# Nanobody design review: the ribonuclease VapC interface

The target is VapC, a bacterial ribonuclease from a family of toxins found in toxin–antitoxin systems. The site is mostly helical, with hydrophobic side chains bordered by charged residues and loops. Nothing here comes from a binding experiment: every structure and outcome is a prediction.

Target sequence: MNKFVLDASVVLAFLNREPGFETIAALLEEAAISAVNVAEAATKLADKGANRIQETIRELKLEIMDFDEHLAYRAAALRRATRKTGLSLGDRACLATAQKLGVPAVTADRKWAQLRLDVEIQVVR

Starting nanobody sequence: QLQLVESGGGLVQAGGSMRLSCAASRNIFGFYMGWHRQAPGKQRELVAKIFLSGTDYADSVKGRFTISRDNTKNTVYLQMNSLKVEDTAVYYCAASTIFSSGPYWGQGTQVTVSS

This is the structural model for those sequences.
Amino acid sequence: MNKFVLDASVVLAFLNREPGFETIAALLEEAAISAVNVAEAATKLADKGANRIQETIRELKLEIMDFDEHLAYRAAALRRATRKTGLSLGDRACLATAQKLGVPAVTADRKWAQLRLDVEIQVVR
Amino acid sequence: QLQLVESGGGLVQAGGSMRLSCAASRNIFGFYMGWHRQAPGKQRELVAKIFLSGTDYADSVKGRFTISRDNTKNTVYLQMNSLKVEDTAVYYCAASTIFSSGPYWGQGTQVTVSS
Repeated sequence: MNKFVLDASVVLAFLNREPGFETIAALLEEAAISAVNVAEAATKLADKGANRIQETIRELKLEIMDFDEHLAYRAAALRRATRKTGLSLGDRACLATAQKLGVPAVTADRKWAQLRLDVEIQVVR
Repeated sequence: QLQLVESGGGLVQAGGSMRLSCAASRNIFGFYMGWHRQAPGKQRELVAKIFLSGTDYADSVKGRFTISRDNTKNTVYLQMNSLKVEDTAVYYCAASTIFSSGPYWGQGTQVTVSS
């Protein structure tokens, strides 16, 4: 059973070995991620010239969640509450997925700490 | 910088066992770690690799060699069982990340299997 939904910034912080990445490793073992956030992470890795992107992401053993019509409208509904914070569609896909699963959304982006939503948010920094 | 030091090589009779160690100068958690070997006059070849919980092996060593890692000691091991003369080579430890421009290499340790 997954305990967290991660956004792309968490996956990238781990793979970049950013300060504190060791604590992220424990989260990976029990986490899901939206396919939208996989696309974001993979795109960023490709832009930086990384190799074995699909293999590497698969080895993280995350449960990858499809982004369906239901989640699309949930993500749209999150726009008003997140507009001032500047959350992207991908960020709202993460939040919508976390709402659906009833678990916290986890991010490395400190801006999320300002949000007051019906989903719990954890910032890894 | 990451420095790698191999140890545990030496002379062993065919059919014997040996364990190689690779000590890293820094935390290796999240690194792609691997063992490669190079016999005289041959190109260096991958023997085993480990990333997180996933392992993979060259066909020539499957079932005989086991790669493992102890993150508390920043050390990677290669347990070599049922050794054959053709396993004779210099064994190198390698480490990389997805963003590395190239792997970090150790200096190598000689393994010699006598018949």

Residues are numbered sequentially along each chain, not by an antibody scheme. All substitutions are in the binder.

All three binding loops of the starting nanobody reach VapC. In CDR1, Asn27 hydrogen-bonds to target Glu22, Phe29 lies against target Phe14, Glu22 and Ala25, and Phe31 rests on target Arg17. Binder Tyr32 meets target Arg52 and Thr56. In CDR2, Phe51 and Leu52 cover target Phe14, Thr56, Glu59 and Leu60. In CDR3, Ile98 and Phe99 sit around target Ala50.

## Round 1: Gly54Tyr + Ile98Val

Gly54Tyr + Ile98Val ranks lower than the starting design, which stays. Binder Gly54 only grazes target Glu59, while Ile98 packs against target Ala50 and Thr56. The pair adds a ring to CDR2 and removes a methyl group from CDR3. The variant cannot be placed reliably, and the two effects cannot be separated.

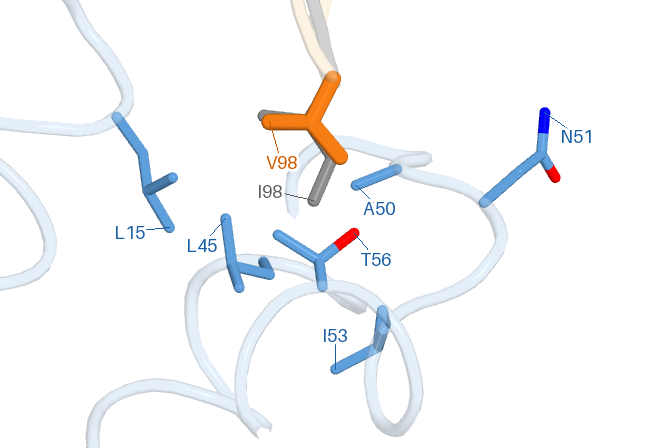
Ile98Val near target Leu15, Leu45, Ala50 and Thr56, with the old side chain gray, the new one orange and target residues blue. These views use one predicted model apiece and draw its polar contacts as dashes; the text counts only contacts that most of the models share.

## Round 2: Phe99Asp

Phe99Asp weakens the modelled interaction and is dropped. The binder's phenylalanine lies against target Asn16, Leu45, Lys48 and Ala50. No dependable pose emerges for aspartate, but a short, charged side chain probably cannot replace the ring's packing, even with a lysine nearby.

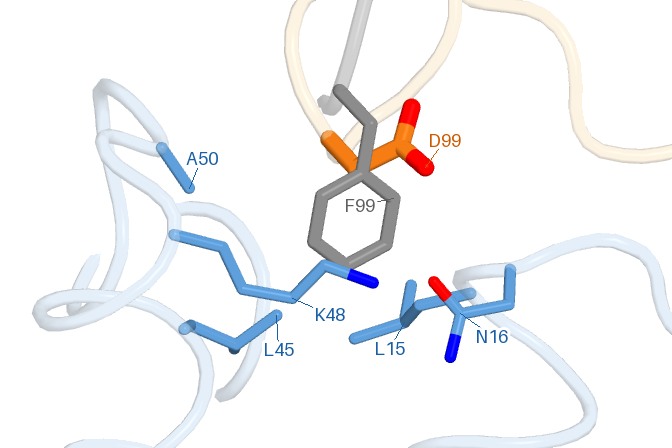
Phe99Asp laid onto the earlier design's pose, beside target Asn16, Leu45, Lys48 and Ala50.

## Round 3: Ile98Leu

With Ile98Leu the design ranks worse, so isoleucine stays. Leucine has the same volume but branches one carbon farther from the backbone. Its placement is uncertain, though the result suggests that shape matters against target Ala50 and Thr56.

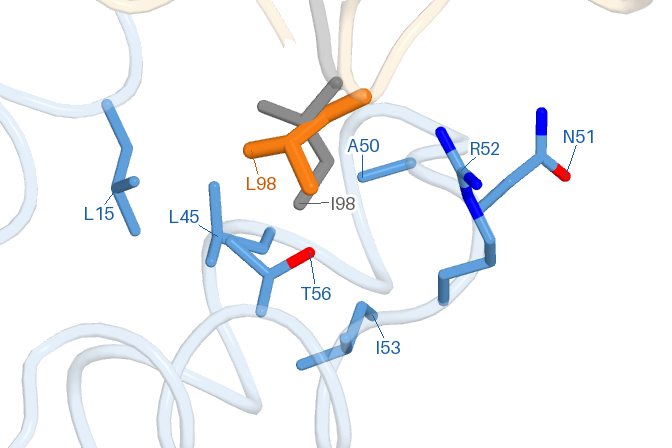
Ile98Leu among target Leu15, Leu45, Ala50 and Thr56.

## Round 4: Phe31Leu + Phe99Tyr

Phe31Leu + Phe99Tyr ranks higher and becomes the best design so far. Binder Leu31 rests on target Arg17, as phenylalanine does. Tyr99 keeps a ring against target Lys48 and Ala50, trades contact with Leu45 for Gly49, and hydrogen-bonds to Asn16. Binder Gly54 also gains a backbone hydrogen bond to target Glu59. The tyrosine hydroxyl plausibly suits this patch's polar edge, but neither substitution is tested alone.

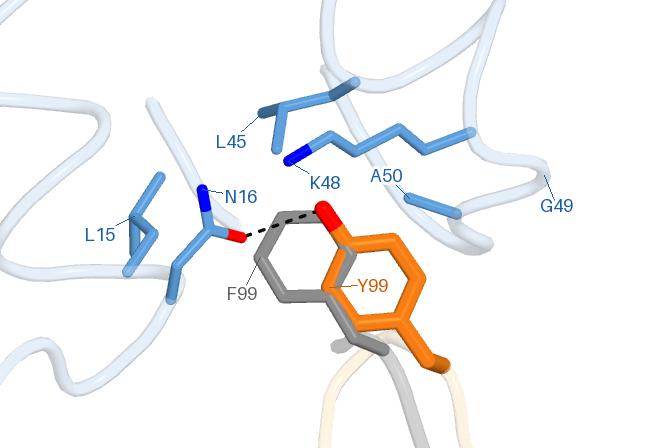
Phe99Tyr beside target Asn16, Lys48, Gly49 and Ala50.

## Round 5: Thr97Lys + Ser100Thr

The modelled interaction gets weaker with Thr97Lys + Ser100Thr, and neither is kept. Binder Thr97 has no steady partner, and Ser100 only brushes target Asn51. The variant has no trustworthy pose, so the contacts leave the decline unexplained.

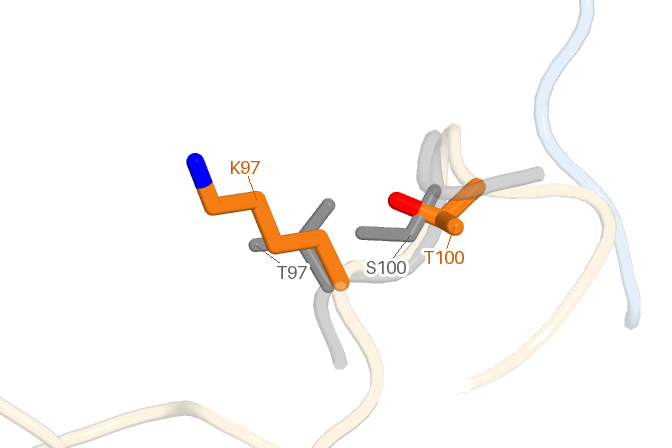
Thr97Lys + Ser100Thr, with no target residue close enough to be drawn.

## Round 6: Gly30Glu + Tyr99Thr

Gly30Glu + Tyr99Thr ranks far lower and is discarded. Threonine is probably too short to reproduce tyrosine's bond to target Asn16 and its packing from Lys48 to Ala50. Glutamate adds bulk and charge where binder Gly30 skims target Phe14 and Arg17. Either could hurt, and the variant's position is unresolved.

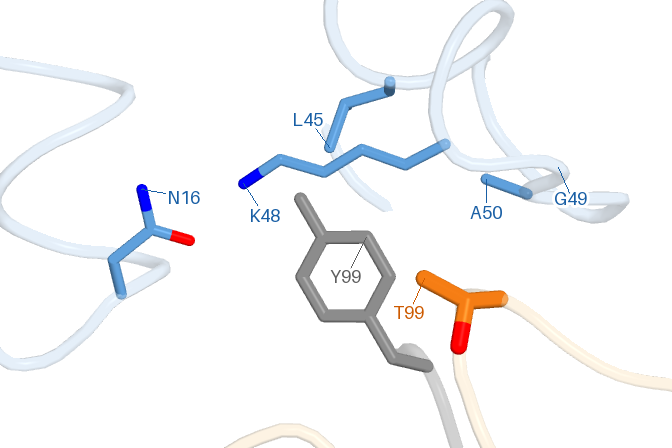
Tyr99Thr near target Asn16, Leu45, Lys48 and Ala50.

## Round 7: Ile98Tyr

Ile98Tyr makes the modelled interaction much weaker and is not retained. In the best design so far, binder Ile98 touches target Ala50 and shares a backbone-to-backbone hydrogen bond with target Asn51. A large ring may crowd this close approach, although no reliable pose confirms it.

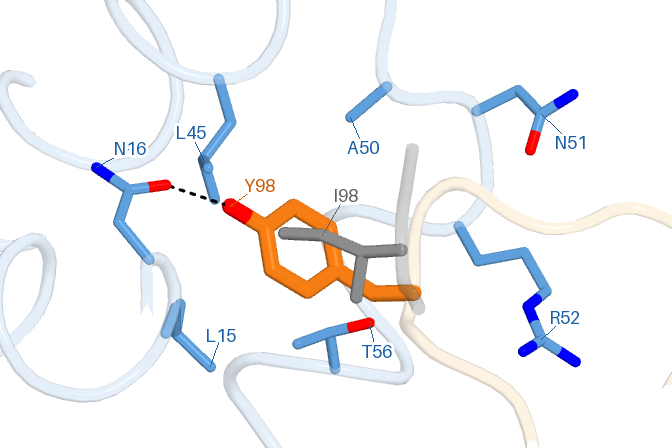
Ile98Tyr among target Leu15, Leu45, Ala50, Asn51 and Thr56.

## Round 8: Phe29Tyr + Gly30Tyr

Phe29Tyr + Gly30Tyr ranks worse and is set aside. Binder Phe29 lies on target Phe14 and Ala25, with a backbone hydrogen bond to Arg17, while binder Gly30 makes only glancing contact. The model cannot place the variant with confidence. A hydroxyl may suit the nonpolar patch poorly, or the loop may need glycine's flexibility.

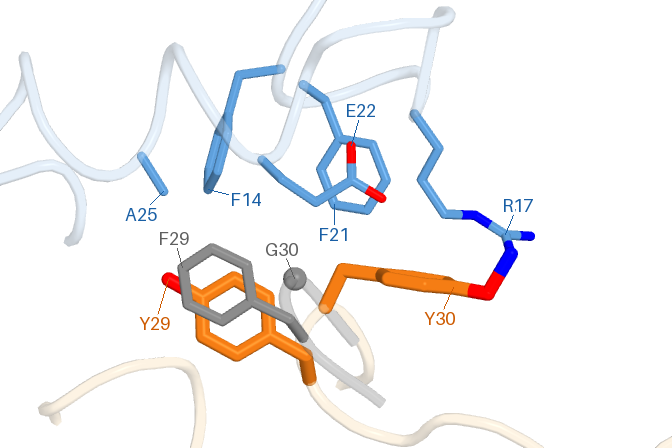
Phe29Tyr + Gly30Tyr beside target Phe14, Arg17, Phe21, Glu22 and Ala25.

## Round 9: Asn27Lys + Leu52Arg

With Asn27Lys + Leu52Arg the design ranks far worse, and both are dropped. Binder Asn27 hydrogen-bonds to target Arg17 and Glu22, and Leu52 covers target Phe14, Glu59 and Leu60. Despite the nearby glutamates, the added positive charges yield no convincing pose. Replacing hydrophobic packing with a charge is one possible cost, and disturbing asparagine's bonds is another.

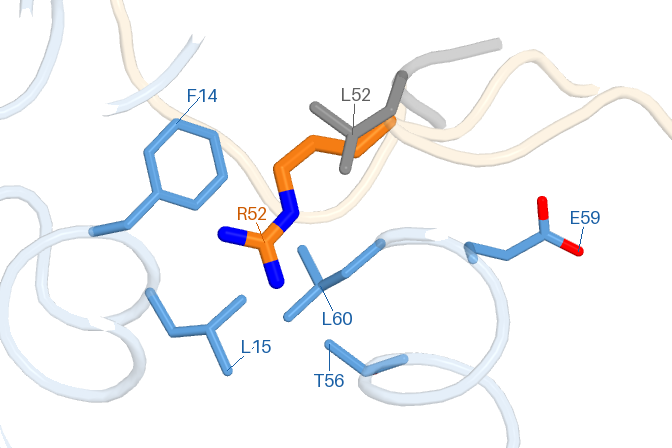
Leu52Arg laid onto the earlier design's pose, near target Phe14, Glu59 and Leu60.

## Round 10: Leu31Ile

Leu31Ile ranks about the same, so leucine stays. Isoleucine loses steady contact with target Arg17, and binder Gly54 loses its bond to target Glu59. New hydrogen bonds from binder Ser96 to target Arg52 and from the binder's Ser100 backbone to target Asn51 may offset those losses.

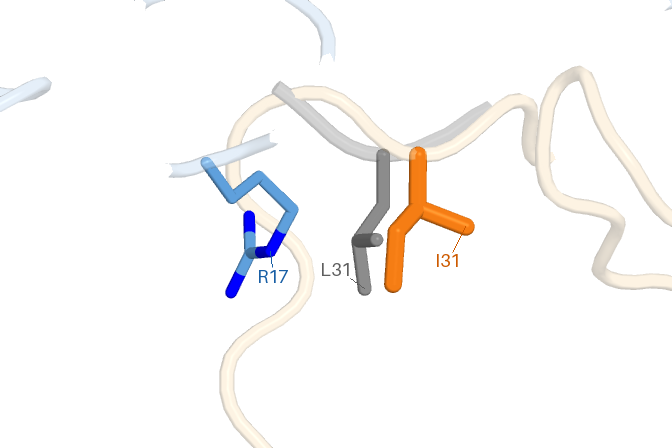
Leu31Ile beside target Arg17.

## Round 11: Tyr99Asn

Tyr99Asn ranks far lower and is not carried forward. Asparagine can form hydrogen bonds, but it lacks tyrosine's reach toward target Asn16 and its broad face against Lys48, Gly49 and Ala50. The pose is uncertain, but together with Phe99Asp this suggests that the position needs a ring.

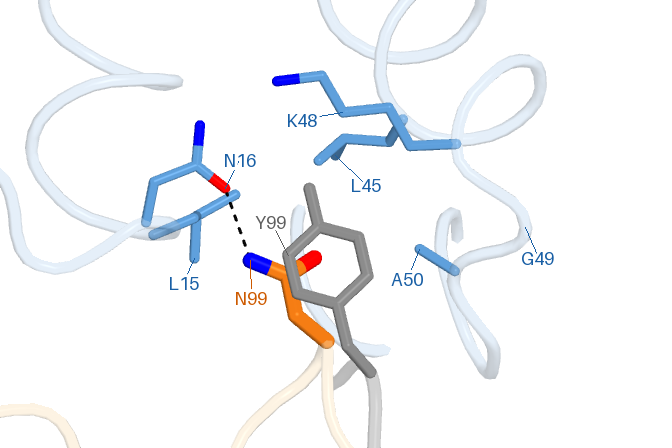
Tyr99Asn near target Asn16, Lys48, Gly49 and Ala50.

## Round 12: Leu31Gln + Phe51Tyr

The modelled interaction gets much weaker with Leu31Gln + Phe51Tyr, so the round 4 design stands. Both make a packing residue more polar: binder Leu31 against target Arg17, and binder Phe51 against target Thr56 and Glu59. Burying unpaired polar groups could be costly, but there is no credible pose to check.

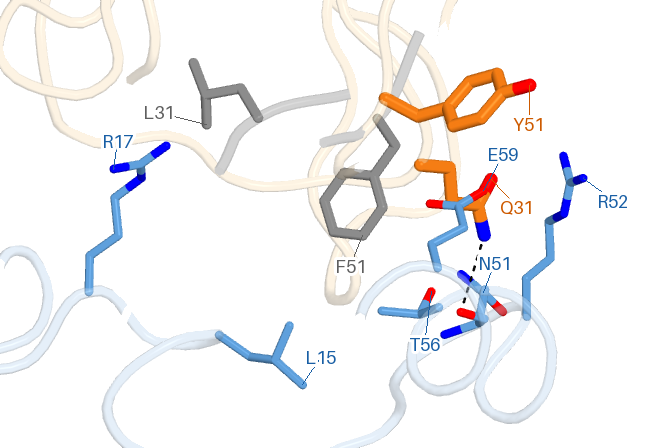
Leu31Gln + Phe51Tyr with target Arg17, Thr56 and Glu59.

## Round 13: Phe29Ile + Leu52Gly

Phe29Ile + Leu52Gly ranks lower and is left behind. Binder Ile29 still meets target Phe14 but exchanges Ala25 for Glu59 and lacks the backbone bond to Arg17. Binder Gly52 gives up leucine's packing against target Phe14 and Leu60 and only grazes Glu59. Target Glu22 gains a salt bridge with binder Arg26 while losing its bond to binder Asn27. The smaller side chains probably sacrifice more than that bridge returns.

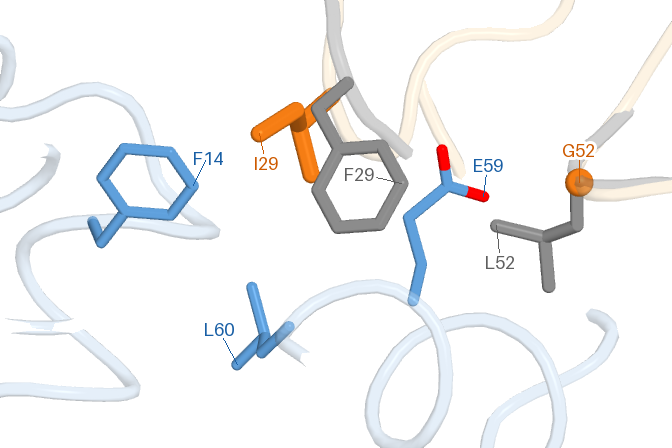
Phe29Ile + Leu52Gly with the old binder laid onto the new pose, near target Phe14, Glu59 and Leu60.

## Round 14: Tyr32Pro + Gly54Tyr

Tyr32Pro + Gly54Tyr strengthens the modelled interaction, and both are carried forward. Where binder Tyr32 lies on target Arg52 and hydrogen-bonds to Thr56, proline rests against target Glu59. Binder position 54 exchanges its backbone bond to that glutamate for packing against target Lys61, whose long aliphatic stem suits a ring.

The surrounding contacts shift too. Binder Phe51 gains target Phe14 and Leu60, Leu52 gains target Ala25, and binder Lys49 no longer sits near the like charge of target Arg52. Meanwhile, binder Asn27 loses its bond to target Glu22, and Phe29 leaves target Phe14. The benefit may come from this overall reseating, and neither substitution can take sole credit.

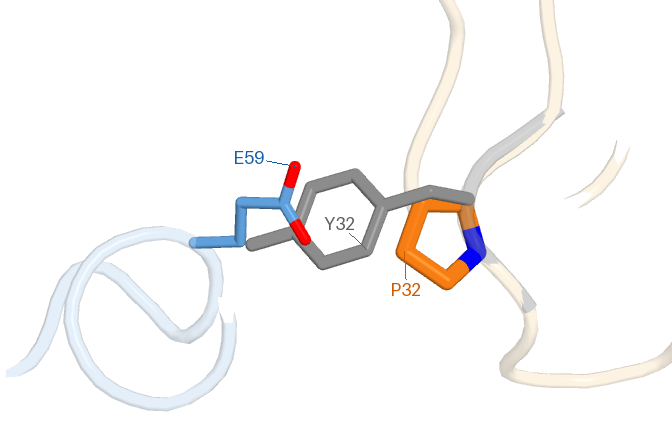
Tyr32Pro with the old binder laid onto the new pose, beside target Glu59.

## Round 15: Ser53Asn + Tyr99Phe

Ser53Asn + Tyr99Phe ranks far worse and is discarded. Both alter a hydrogen-bonding residue: binder Ser53 pairs with target Glu29, and Tyr99 with target Asn16. Phenylalanine keeps the ring without the hydroxyl, while asparagine changes serine's reach. Either bond could matter, and the variant cannot be positioned reliably.

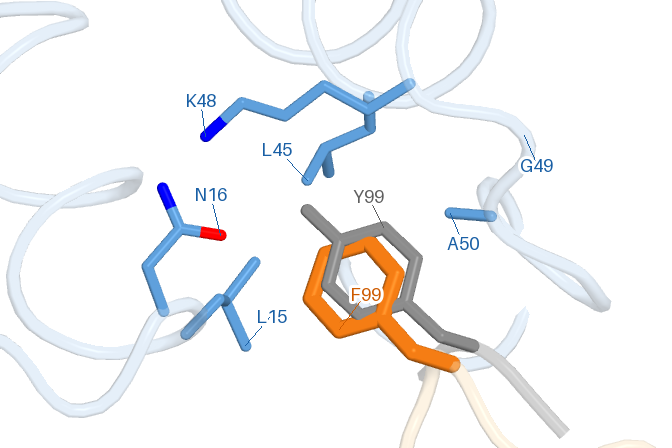
Tyr99Phe near target Asn16, Leu45, Lys48 and Ala50.

## Round 16: Ile98Val

Ile98Val ranks better and joins the best design so far. Binder Ile98 now contacts target Leu15, Leu45, Ala50 and Thr56. Valine keeps Leu45, Thr56 and the backbone bond to target Asn51, while binder Ser100 loses its own bond to Asn51.

Fewer contacts do not explain the gain, though the smaller branched side chain may fit more easily. Val98 and Tyr54 together rank lower in round 1, so their effect appears to depend on the rest of the binder.

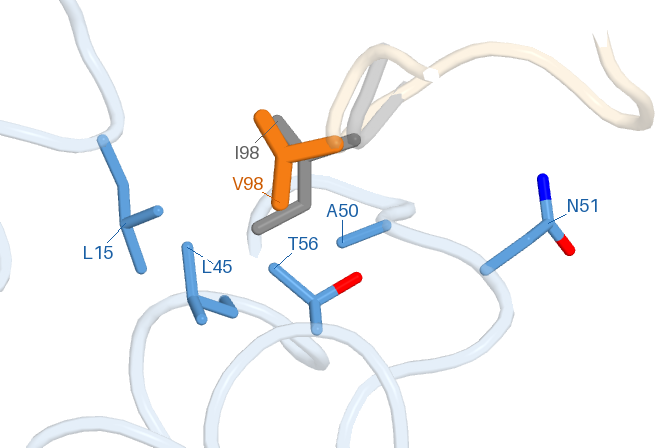
Ile98Val among target Leu15, Leu45, Ala50, Asn51 and Thr56.

## Round 17: Leu52Ile + Ser101Asp

With Leu52Ile + Ser101Asp the design ranks lower, and the pair is not kept. Binder Ile52 retains target Ala25 and Glu29 but loses Leu28. Binder Asp101 only brushes target Asn51, as serine does, along with Arg52. Binder Thr97 gains a backbone bond to target Arg52. The lost hydrophobic contact is a plausible cause of the decline.

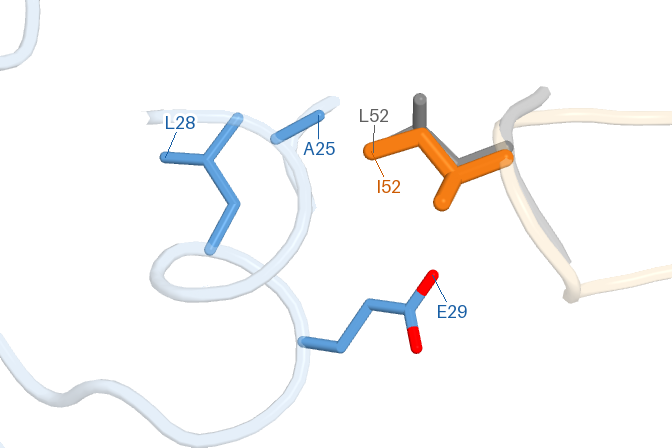
Leu52Ile beside target Ala25, Leu28 and Glu29.

## Round 18: Ser53Arg + Ser101Met

Ser53Arg + Ser101Met makes the modelled interaction much weaker and is dropped. Binder Arg53 replaces serine's hydrogen bond to target Glu29 with a salt bridge, packing and a bond to that residue's backbone. Binder Met101 scarcely reaches target Asn51. Elsewhere, binder Leu52 loses target Ala25, and Val98 loses target Thr56. The richer local contact may come at the expense of the wider fit.

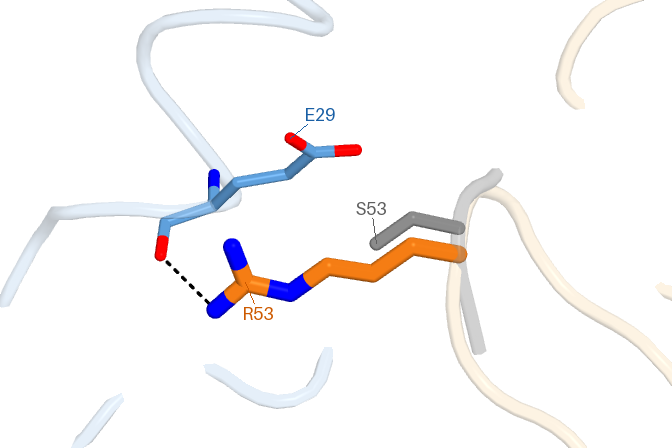
Ser53Arg beside target Glu29.

## Round 19: Ser96Gln + Ser101Asp

Ser96Gln + Ser101Asp ranks higher, and both are kept. Two serines with only marginal contact give way to longer side chains: binder Gln96 packs against target Arg52, and Asp101 hydrogen-bonds to target Asn51. Binder Ser53 adds a backbone bond to target Glu29. Better reach toward this polar loop probably helps, although Asp101 lacks its bond in round 17 and is never tested alone.

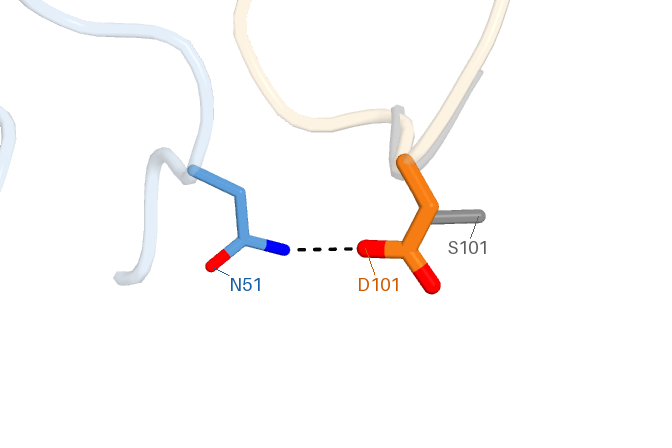
Ser101Asp beside target Asn51.

## Phe31Leu + Tyr32Pro + Gly54Tyr + Ser96Gln + Ile98Val + Phe99Tyr + Ser101Asp

The best design overall combines the substitutions from rounds 4, 14, 16 and 19. It ranks far higher than the start, and its interface is predicted with moderate confidence.

Final nanobody sequence: QLQLVESGGGLVQAGGSMRLSCAASRNIFGLPMGWHRQAPGKQRELVAKIFLSYTDYADSVKGRFTISRDNTKNTVYLQMNSLKVEDTAVYYCAAQTVYSDGPYWGQGTQVTVSS

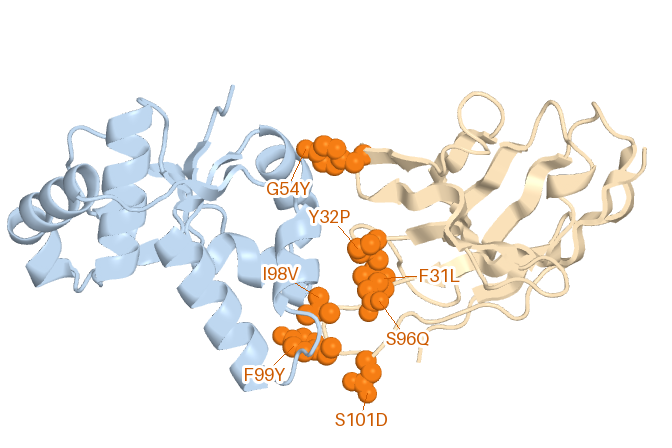
The whole final complex, with the target pale blue, the binder pale orange and side chains that differ from the start as orange spheres.

## What VapC wants from a binder

In CDR3, the predictions favor an aromatic residue at binder position 99. Tyrosine covers target Leu45, Lys48 and Ala50 while bonding to Asn16, and every variant with a short polar residue there ranks lower. Position 98 favors a compact, beta-branched hydrophobic side chain, with valine against target Leu15 and Thr56 in the final model. Leucine and tyrosine both fare worse than isoleucine. Binder Gln96 and Asp101 are favored as a pair beside target Arg52 and Asn51.

In CDR2, the favored arrangement has hydrophobic Phe51 against target Phe14, Glu59 and Leu60, and Leu52 against target Ala25, Leu28 and Glu29. The binder's small Ser53 bonds to target Glu29, and Tyr54 lies on target Glu29 and Lys61. In CDR1, aromatic Phe29 covers target Phe21, Glu22 and Ala25, Asn27 and Leu31 engage target Arg17, and Pro32 meets target Glu59. Evidence for these two loops comes mostly from paired substitutions, so individual preferences are less certain.

The predictions argue against stripping hydrophobic bulk from binder positions 29 and 52, making positions 29, 51 and 52 more polar, or adding long positive side chains simply because a target glutamate is near. They favor well-fitted hydrophobic packing bordered by hydrogen bonds, with each substitution judged again when the pose shifts.